The target was a DUF3168 domain-containing protein from Paenibacillaceae, possibly a single domain of a longer chain. Its binding site was the open face of a beta sheet, together with the sheet's edge and neighboring loops.

Target sequence: MITDVKAILHAALLGNQALVSLLGGTEIYQLVSPKSETYPRVTYFEVNNRDSFFADDTPIASDIVLQVDIWSKGSTSAIAKEVDRTMKELGYTRTSGADLYEEDTKVYHKALRYRTRIQED

Starting minibinder, 63 residues: RLYANFSFDDDADVDADDDVEDAISYLEKLIVMFNGGQGISFKHAIALFLWYLLDILYYRMKR

A model of the two together, with the target as the first chain:
Amino acid sequence: MITDVKAILHAALLGNQALVSLLGGTEIYQLVSPKSETYPRVTYFEVNNRDSFFADDTPIASDIVLQVDIWSKGSTSAIAKEVDRTMKELGYTRTSGADLYEEDTKVYHKALRYRTRIQED
Amino acid sequence: RLYANFSFDDDADVDADDDVEDAISYLEKLIVMFNGGQGISFKHAIALFLWYLLDILYYRMKR
């Protein structure tokens, strides 16, 4: 069975009812939101553009690298905790993050990089 | 003014084997975000690309 990694991610994030509640709706999009500057929102994408798929439970080509971005006019921490919970359930580890603040627009951006846990050899 | 802070998880076991093609792909994503009215400035996009490069360097040096 071959399944798109991004489709699995999208469905898992939507299935986290606490996350959806914190966003005030289903504001979860791949890469860009259609409603520019909607806050809060979550976006995501595959970092290395390899169009990863699962063959059963194993990635076909290489480790999967995902970025999940949280955009908010206020705190991002509660949203990030729910994102972490969902990503951990999917078998990902958060490897790094960036906290950015745009003073002119007053937008907080928390960017999170997730990688599949390596079960080697 | 843009404020940025990067963090790296020291307990992660990462095989960072990204190449130039992967870096270009990431930069293309940043350009799409910048042009897509996602609330980021040019400096914001540069900071994210710097974060990407530092992320790779951090885990390569850790190995």

The binder laid its N-terminal strand alongside target residues 95 to 103 and set two helices across the sheet. All structures and outcomes here came from computation, with no affinity measured. Each variant was built on, and compared with, the best design so far, called the current lead. Mutated positions always belong to the binder.

With glutamate in place of Arg1 and leucine in place of Lys29, predicted binding was essentially unchanged, and the starting design remained the lead. Glu1 kept the backbone hydrogen bond to target Glu103, despite bringing like charges together. Leu29, in the first helix, lost lysine's hydrogen bond to the backbone of target Glu46 but still rested on target Leu31 and Phe45, suggesting that a nonpolar surface sufficed there.

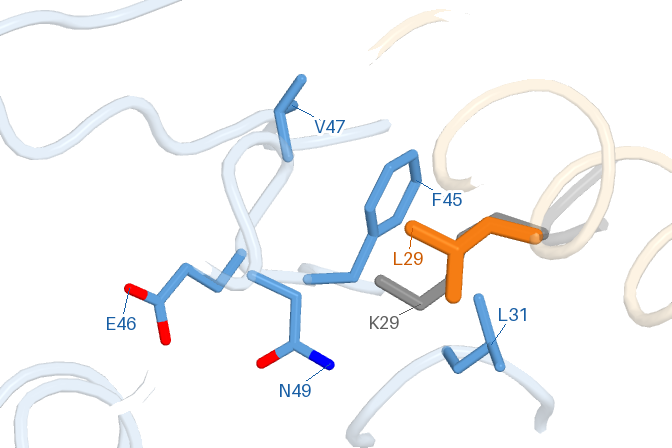
Leucine in place of Lys29 near target Leu31, Phe45 and Glu46, with the old side chain gray, the new one orange and target residues blue. Dashes in these pictures mark polar contacts in a single prediction; the discussion ignores those that don't recur across predictions.

Serine in place of Phe8, combined with tyrosine in place of Val32, was expected to reduce affinity. The strand's phenylalanine had leaned on target Ser96, whereas the small serine found no lasting partner. Tyr32 added target Val32 to the existing Leu31 contact, but the binder shifted and its N-terminus let go of target Leu100 and Glu103. Either mutation could have caused the movement.

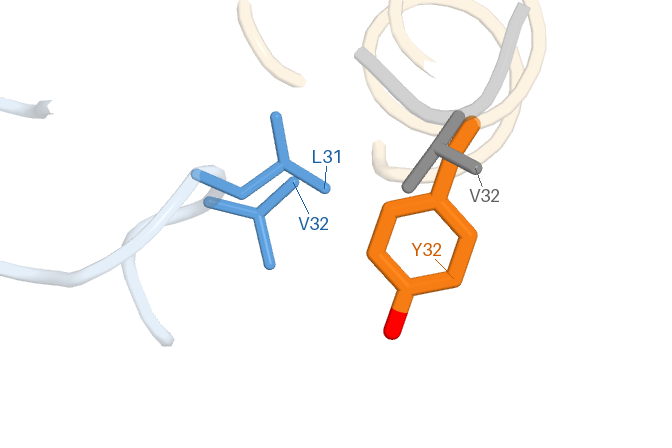
Tyrosine in place of binder Val32, beside target Leu31 and Val32.

A variant with threonine in place of Asp9 and glutamate in place of Val14 came out behind in the prediction. Both lay in the loop after the strand. Thr9 preserved the backbone pairing with target Thr95 and added hydrogen bonding to the main chain of target Arg94 and Thr95. Glu14, however, gave up valine's packing against target Thr95 and Arg115, which seemed the likelier cost.

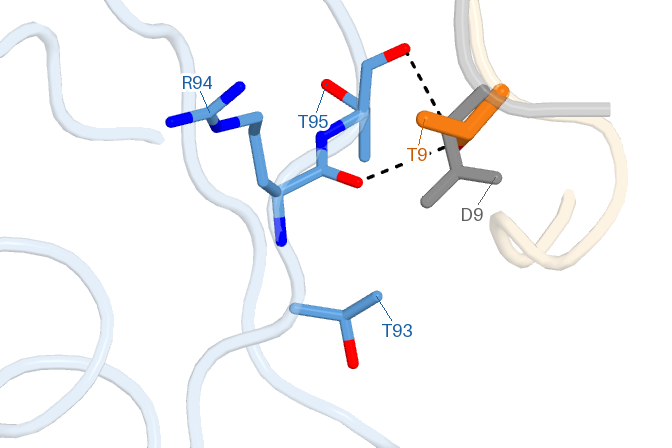
Threonine in place of Asp9, beside target Thr93, Arg94 and Thr95.

Predicted binding was reduced by serine in place of Ala12 and proline in place of Val14. Ser12 touched target Thr95 as alanine had, while Pro14 retained only target Arg115. Binder Asp55 also lost its salt bridge to that arginine. Valine's branched side chain may have fitted between the threonine and arginine better than a ring could.

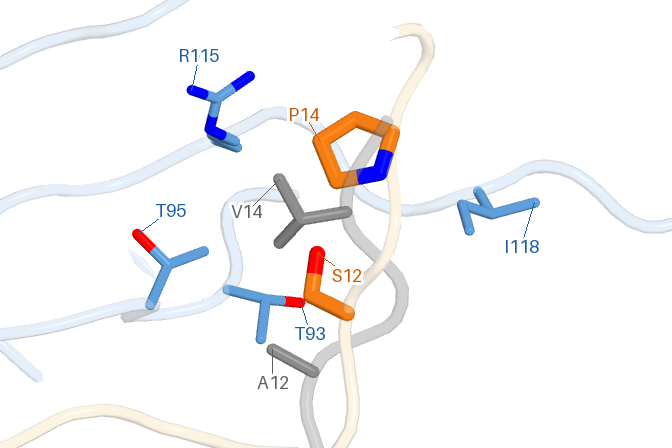
Proline in place of Val14 and serine in place of Ala12, near target Thr95 and Arg115.

Histidine in place of Asp9, lysine in place of Ala12, leucine in place of Tyr26 and arginine in place of Lys29 together gave a much weaker predicted binder. Tyr26 had reached from the first helix across target Phe45, Val47 and Gln67, hydrogen bonding to target Gln67 and Arg113. Leucine, shorter and lacking a hydroxyl, kept only Phe45, plausibly the main loss. His9 held the backbone pairing, but Lys12 left target Thr95 and Arg29 lost the bond to target Glu46.

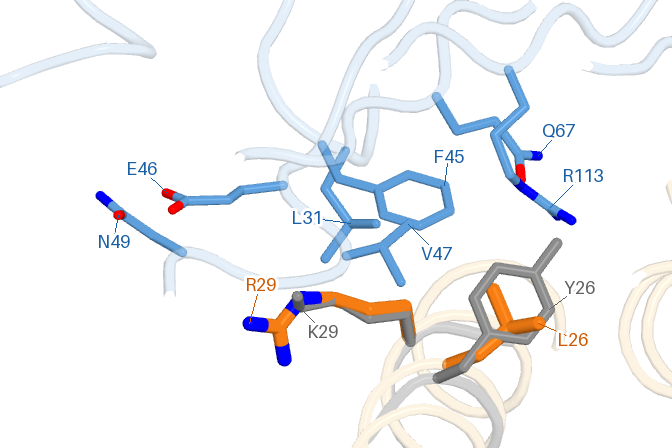
Arginine in place of Lys29 and leucine in place of Tyr26, near target Leu31, Phe45, Val47, Gln67 and Arg113.

The variant carrying proline in place of Leu2 and glutamate in place of Asp18 was expected to be a weaker binder. Leu2 had nestled against target Leu100 and Glu102. Proline made no stable contact, the binder moved, and backbone bonds to target Tyr101 and Glu103 disappeared. Proline's constrained backbone suits an extended strand poorly and probably frayed this one, although Glu18 gained contact with target Arg50.

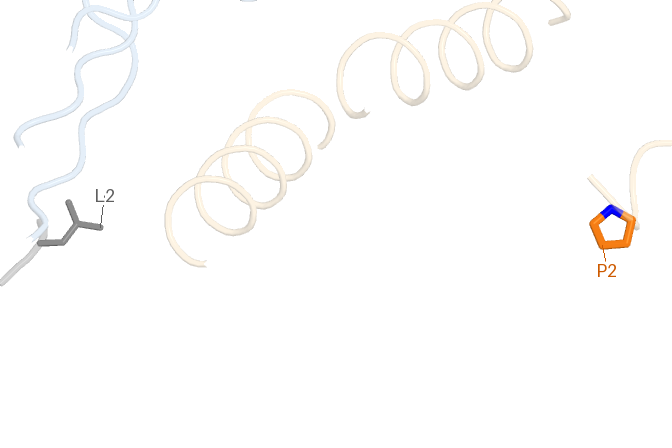
Proline in place of Leu2, with the old binder superimposed on the new pose and no target residue near enough to draw.

Arginine in place of Glu28, lysine in place of Asn35, isoleucine in place of Ala45 and glutamate in place of Asp55 left predicted binding about the same. Positions 28, 35 and 45 stayed clear of the target. In the second helix, the longer Glu55 maintained the salt bridges to target Arg113 and Arg115, and added packing and a hydrogen bond to target Thr95. These extras brought the variant no net gain.

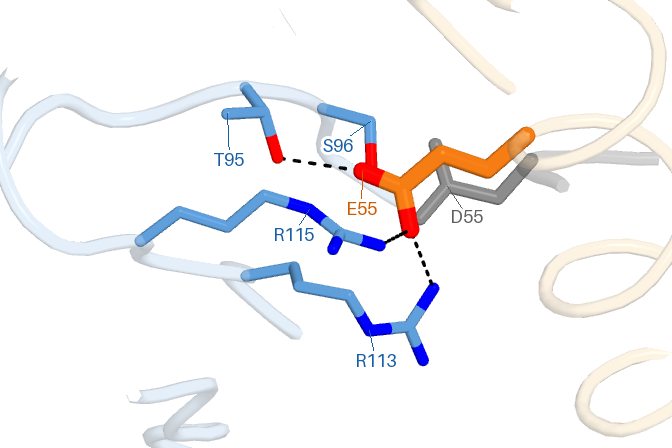
Glutamate in place of Asp55, among target Thr95, Ser96, Arg113 and Arg115.

Predicted binding improved with glutamate in place of Val32, lysine in place of Asn35, methionine in place of Ile40 and glutamate in place of Asp55, and this variant became the current lead. Glu32 and Met40 inherited the contacts with target Leu31 and Trp71, respectively. Lys35 touched nothing, and Glu55 again paired with the target arginines. Since the mutations at 35 and 55 had appeared in the preceding neutral variant, those at 32 and 40 may have mattered, but neither was isolated.

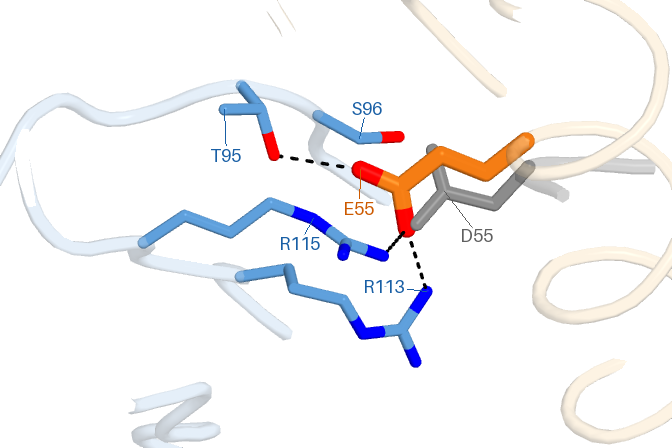
Glutamate in place of Asp55, with target Thr95, Ser96, Arg113 and Arg115.

Arginine in place of Phe6 with phenylalanine in place of Ser7 fell far behind in the prediction. Phe6 had covered target Ala98, and Ser7 had bonded through its backbone to target Ser96 and Gly97. Neither replacement held on, and the N-terminal contacts with target Leu100 and Glu103 vanished too. Losing a hydrophobic anchor while adding bulk beside it apparently undid the strand pairing.

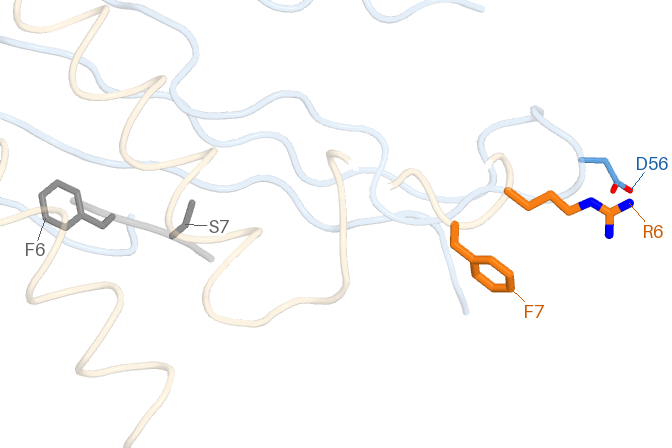
Phenylalanine in place of Ser7 and arginine in place of Phe6, with target Asp56 and the old binder superimposed on the new pose.

Aspartate in place of Asn5, plus phenylalanine in place of each of Gln38, Met40 and His44, was expected to reduce affinity sharply. Asp5 kept its backbone bond but sat close to the like charge of target Asp99. In the loop between the helices, Phe38 lost glutamine's hydrogen bonds to target Ser33 and Arg41, while Phe40 stayed on target Trp71. Phe44 could not reproduce histidine's hydrogen bonds to target Glu102 and His109. The greasy rings probably left polar partners unsatisfied.

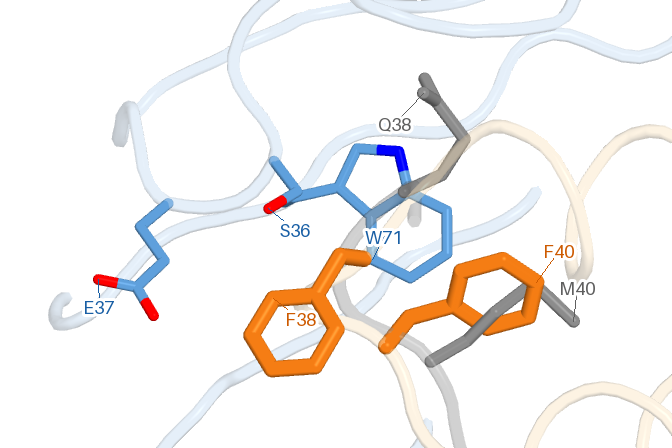
Phenylalanine in place of Gln38 and Met40, near target Ser36, Glu37 and Trp71, with the old binder superimposed on the new pose.

With isoleucine in place of Tyr26 and valine in place of Glu55, predicted binding was greatly reduced. Ile26 reached only target Val47, abandoning Phe45, Gln67 and Arg113. Val55 merely grazed target Ser96 and had no charge to offer Arg113 or Arg115. Target Arg113 thus lost polar partners from both helices, a likely reason for the size of the drop.

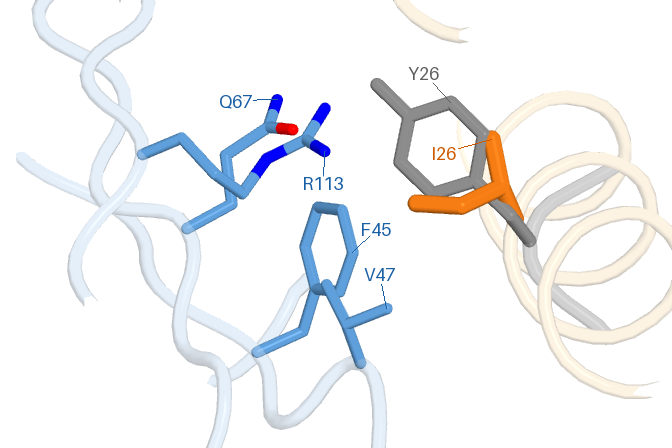
Isoleucine in place of Tyr26, near target Phe45, Val47, Gln67 and Arg113.

Phenylalanine in place of Tyr26 and glycine in place of Gln38 made for a weaker predicted binder. The ring still lay on target Phe45 and Val47, but without the hydroxyl it no longer engaged Gln67 or Arg113. Gly38 bonded through its backbone to target Glu37 and Tyr39, giving up glutamine's contacts with target Val32, Ser33, Arg41 and Trp71. The two losses could not be weighed separately.

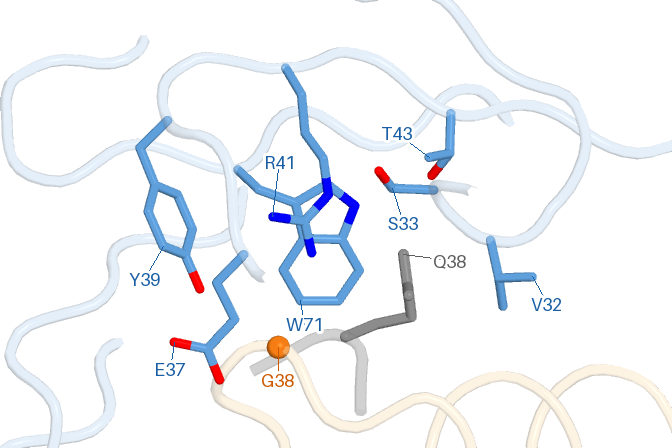
Glycine in place of Gln38, near target Val32, Ser33, Glu37, Tyr39, Arg41 and Trp71.

The prediction hardly moved for leucine in place of Ala12 and isoleucine in place of Leu48, so neither was carried forward. Ile48, in the second helix, met target Leu100 and His109 just as leucine had. Leu12 spread over target Thr93, Thr95 and Ile118, where alanine had only brushed Thr95. Small losses elsewhere, including binder Met33's contact with target Phe45, may have offset that.

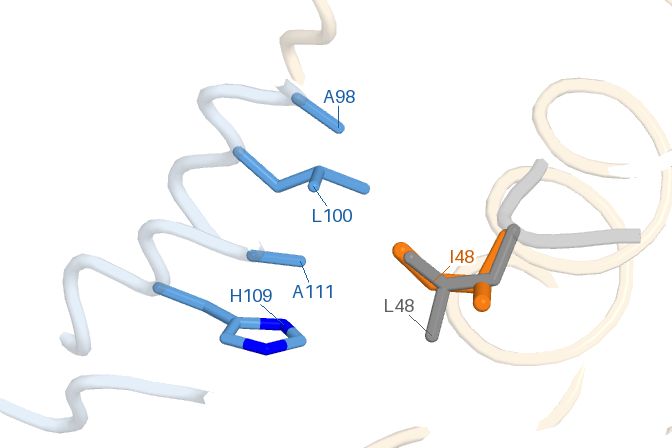
Isoleucine in place of Leu48, beside target Ala98, Leu100, His109 and Ala111.

Glutamine in place of both Ile56 and Arg63 was expected to enhance affinity, and the variant took over as the current lead. Neither original residue had a lasting target contact. Afterward, Gln56 just skimmed target Arg115 and the C-terminal Gln63 remained free, while a few contacts elsewhere were lost. The contacts did not explain the gain.

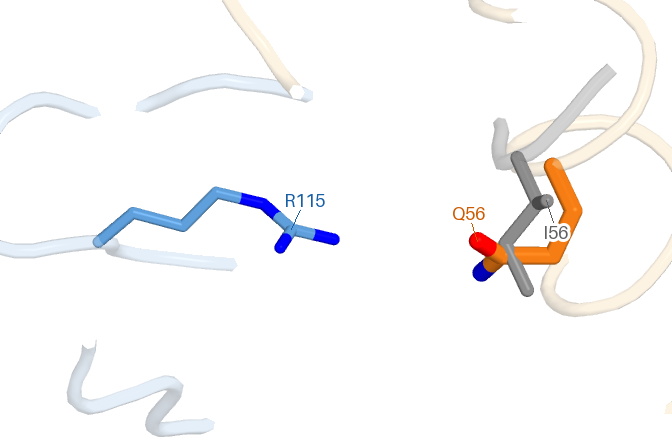
Glutamine in place of Ile56, near target Arg115.

A variant with asparagine in place of Val14 and glutamate in place of Asp22 was predicted to bind more weakly. Asn14 hydrogen bonded to target Arg115 but left Thr95, and binder Glu55 lost its salt bridge to that arginine. In the first helix, Glu22 settled against target Val47 and Asn48, forfeiting aspartate's salt bridge to target Arg50. Even with charge conserved, the extra length seemed to misplace the carboxylate.

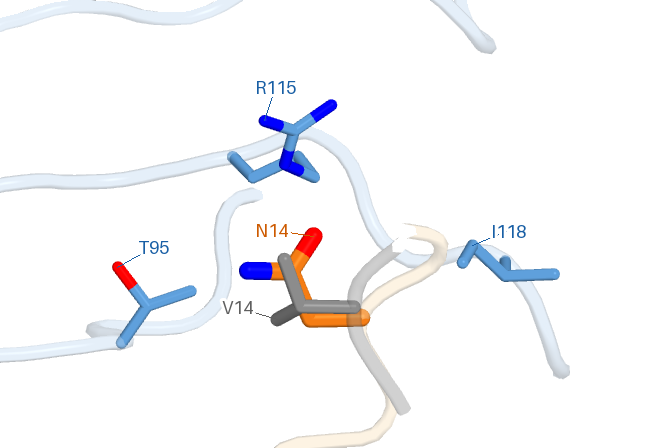
Asparagine in place of Val14, near target Thr95, Arg115 and Ile118.

Tryptophan in place of Phe8, glutamine in place of Glu32, isoleucine in place of Met40 and serine in place of Glu55 came out behind in the prediction. Trp8 added a hydrogen bond to target Ser96, while Gln32 and Ile40 stayed on target Leu31 and Trp71. Ser55 could hydrogen bond to target Arg113 but could not form salt bridges. That lost charge pairing was the most evident suspect, though positions 32 and 40 may also have contributed.

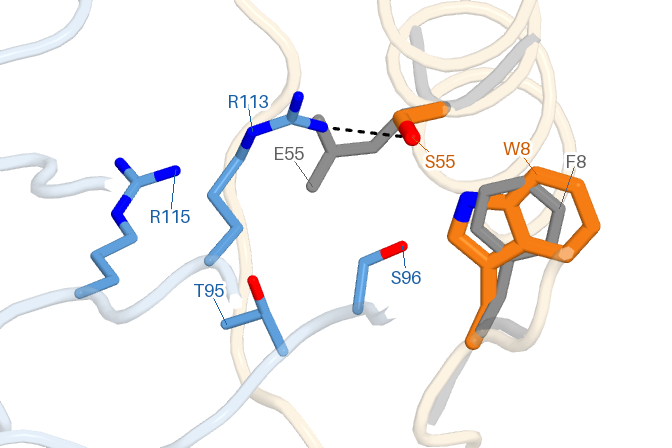
Serine in place of Glu55 and tryptophan in place of Phe8, near target Thr95, Ser96, Arg113 and Arg115.

The variant with aspartate in place of Ser25 and alanine in place of Gly36 was expected to be a stronger binder and became the current lead. Both sat in the first helix. Asp25 rested against target Asn49, which serine had scarcely reached. Ala36 traded glycine's backbone bond to target Ser36 for packing on target Val32. Alanine also tends to stabilize helices, so a closer fit and a firmer helix may both have helped.

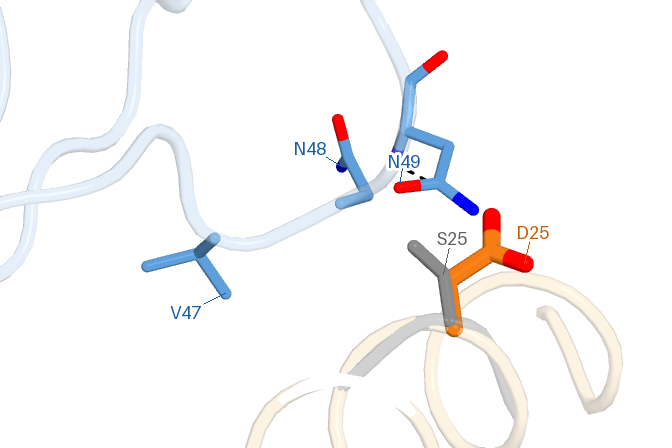
Aspartate in place of Ser25, beside target Val47, Asn48 and Asn49.

That variant was the best overall, far ahead of the start in the prediction and with a confidently modelled interface. It carried the mutations to Asp25, Glu32, Lys35, Ala36, Met40, Glu55, Gln56 and Gln63.

Final sequence: RLYANFSFDDDADVDADDDVEDAIDYLEKLIEMFKAGQGMSFKHAIALFLWYLLEQLYYRMKQ

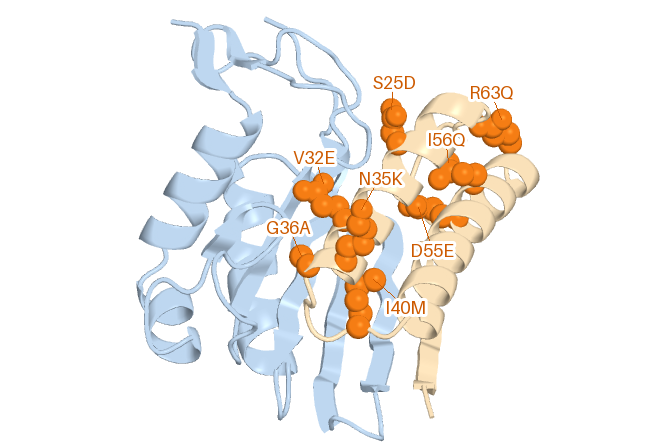
The whole final complex, with the target pale blue, the binder pale orange and side chains that differ from the start shown as orange spheres.

Taken together, the predictions favored an intact binder strand paired with target residues 95 to 103, with hydrophobic Leu2 and Phe6 covering target Leu100 and Ala98. On the sheet face they favored tyrosine at binder position 26, supplying a ring for target Phe45 and Val47 and a hydroxyl for Gln67 and Arg113. They also favored an acid at 55 for target Arg113 and Arg115, aspartate at 22 for target Arg50, valine at 14, and hydrogen-bonding Gln38 and His44. Binder Trp51 lay across the middle of the site but was never varied. Positions 29 and 48 accepted aliphatic alternatives, and the predicted gains came with changes around the rim, often alongside a conserved core contact.

The predictions argued against proline or a disrupted Phe6 and Ser7 pair in the strand, removal of the charge at 55, and nonpolar replacements at 26, 38 and 44. Because every variant combined mutations, these preferences remained inferences, best supported at positions 14, 26 and 55, where several different replacements pointed the same way.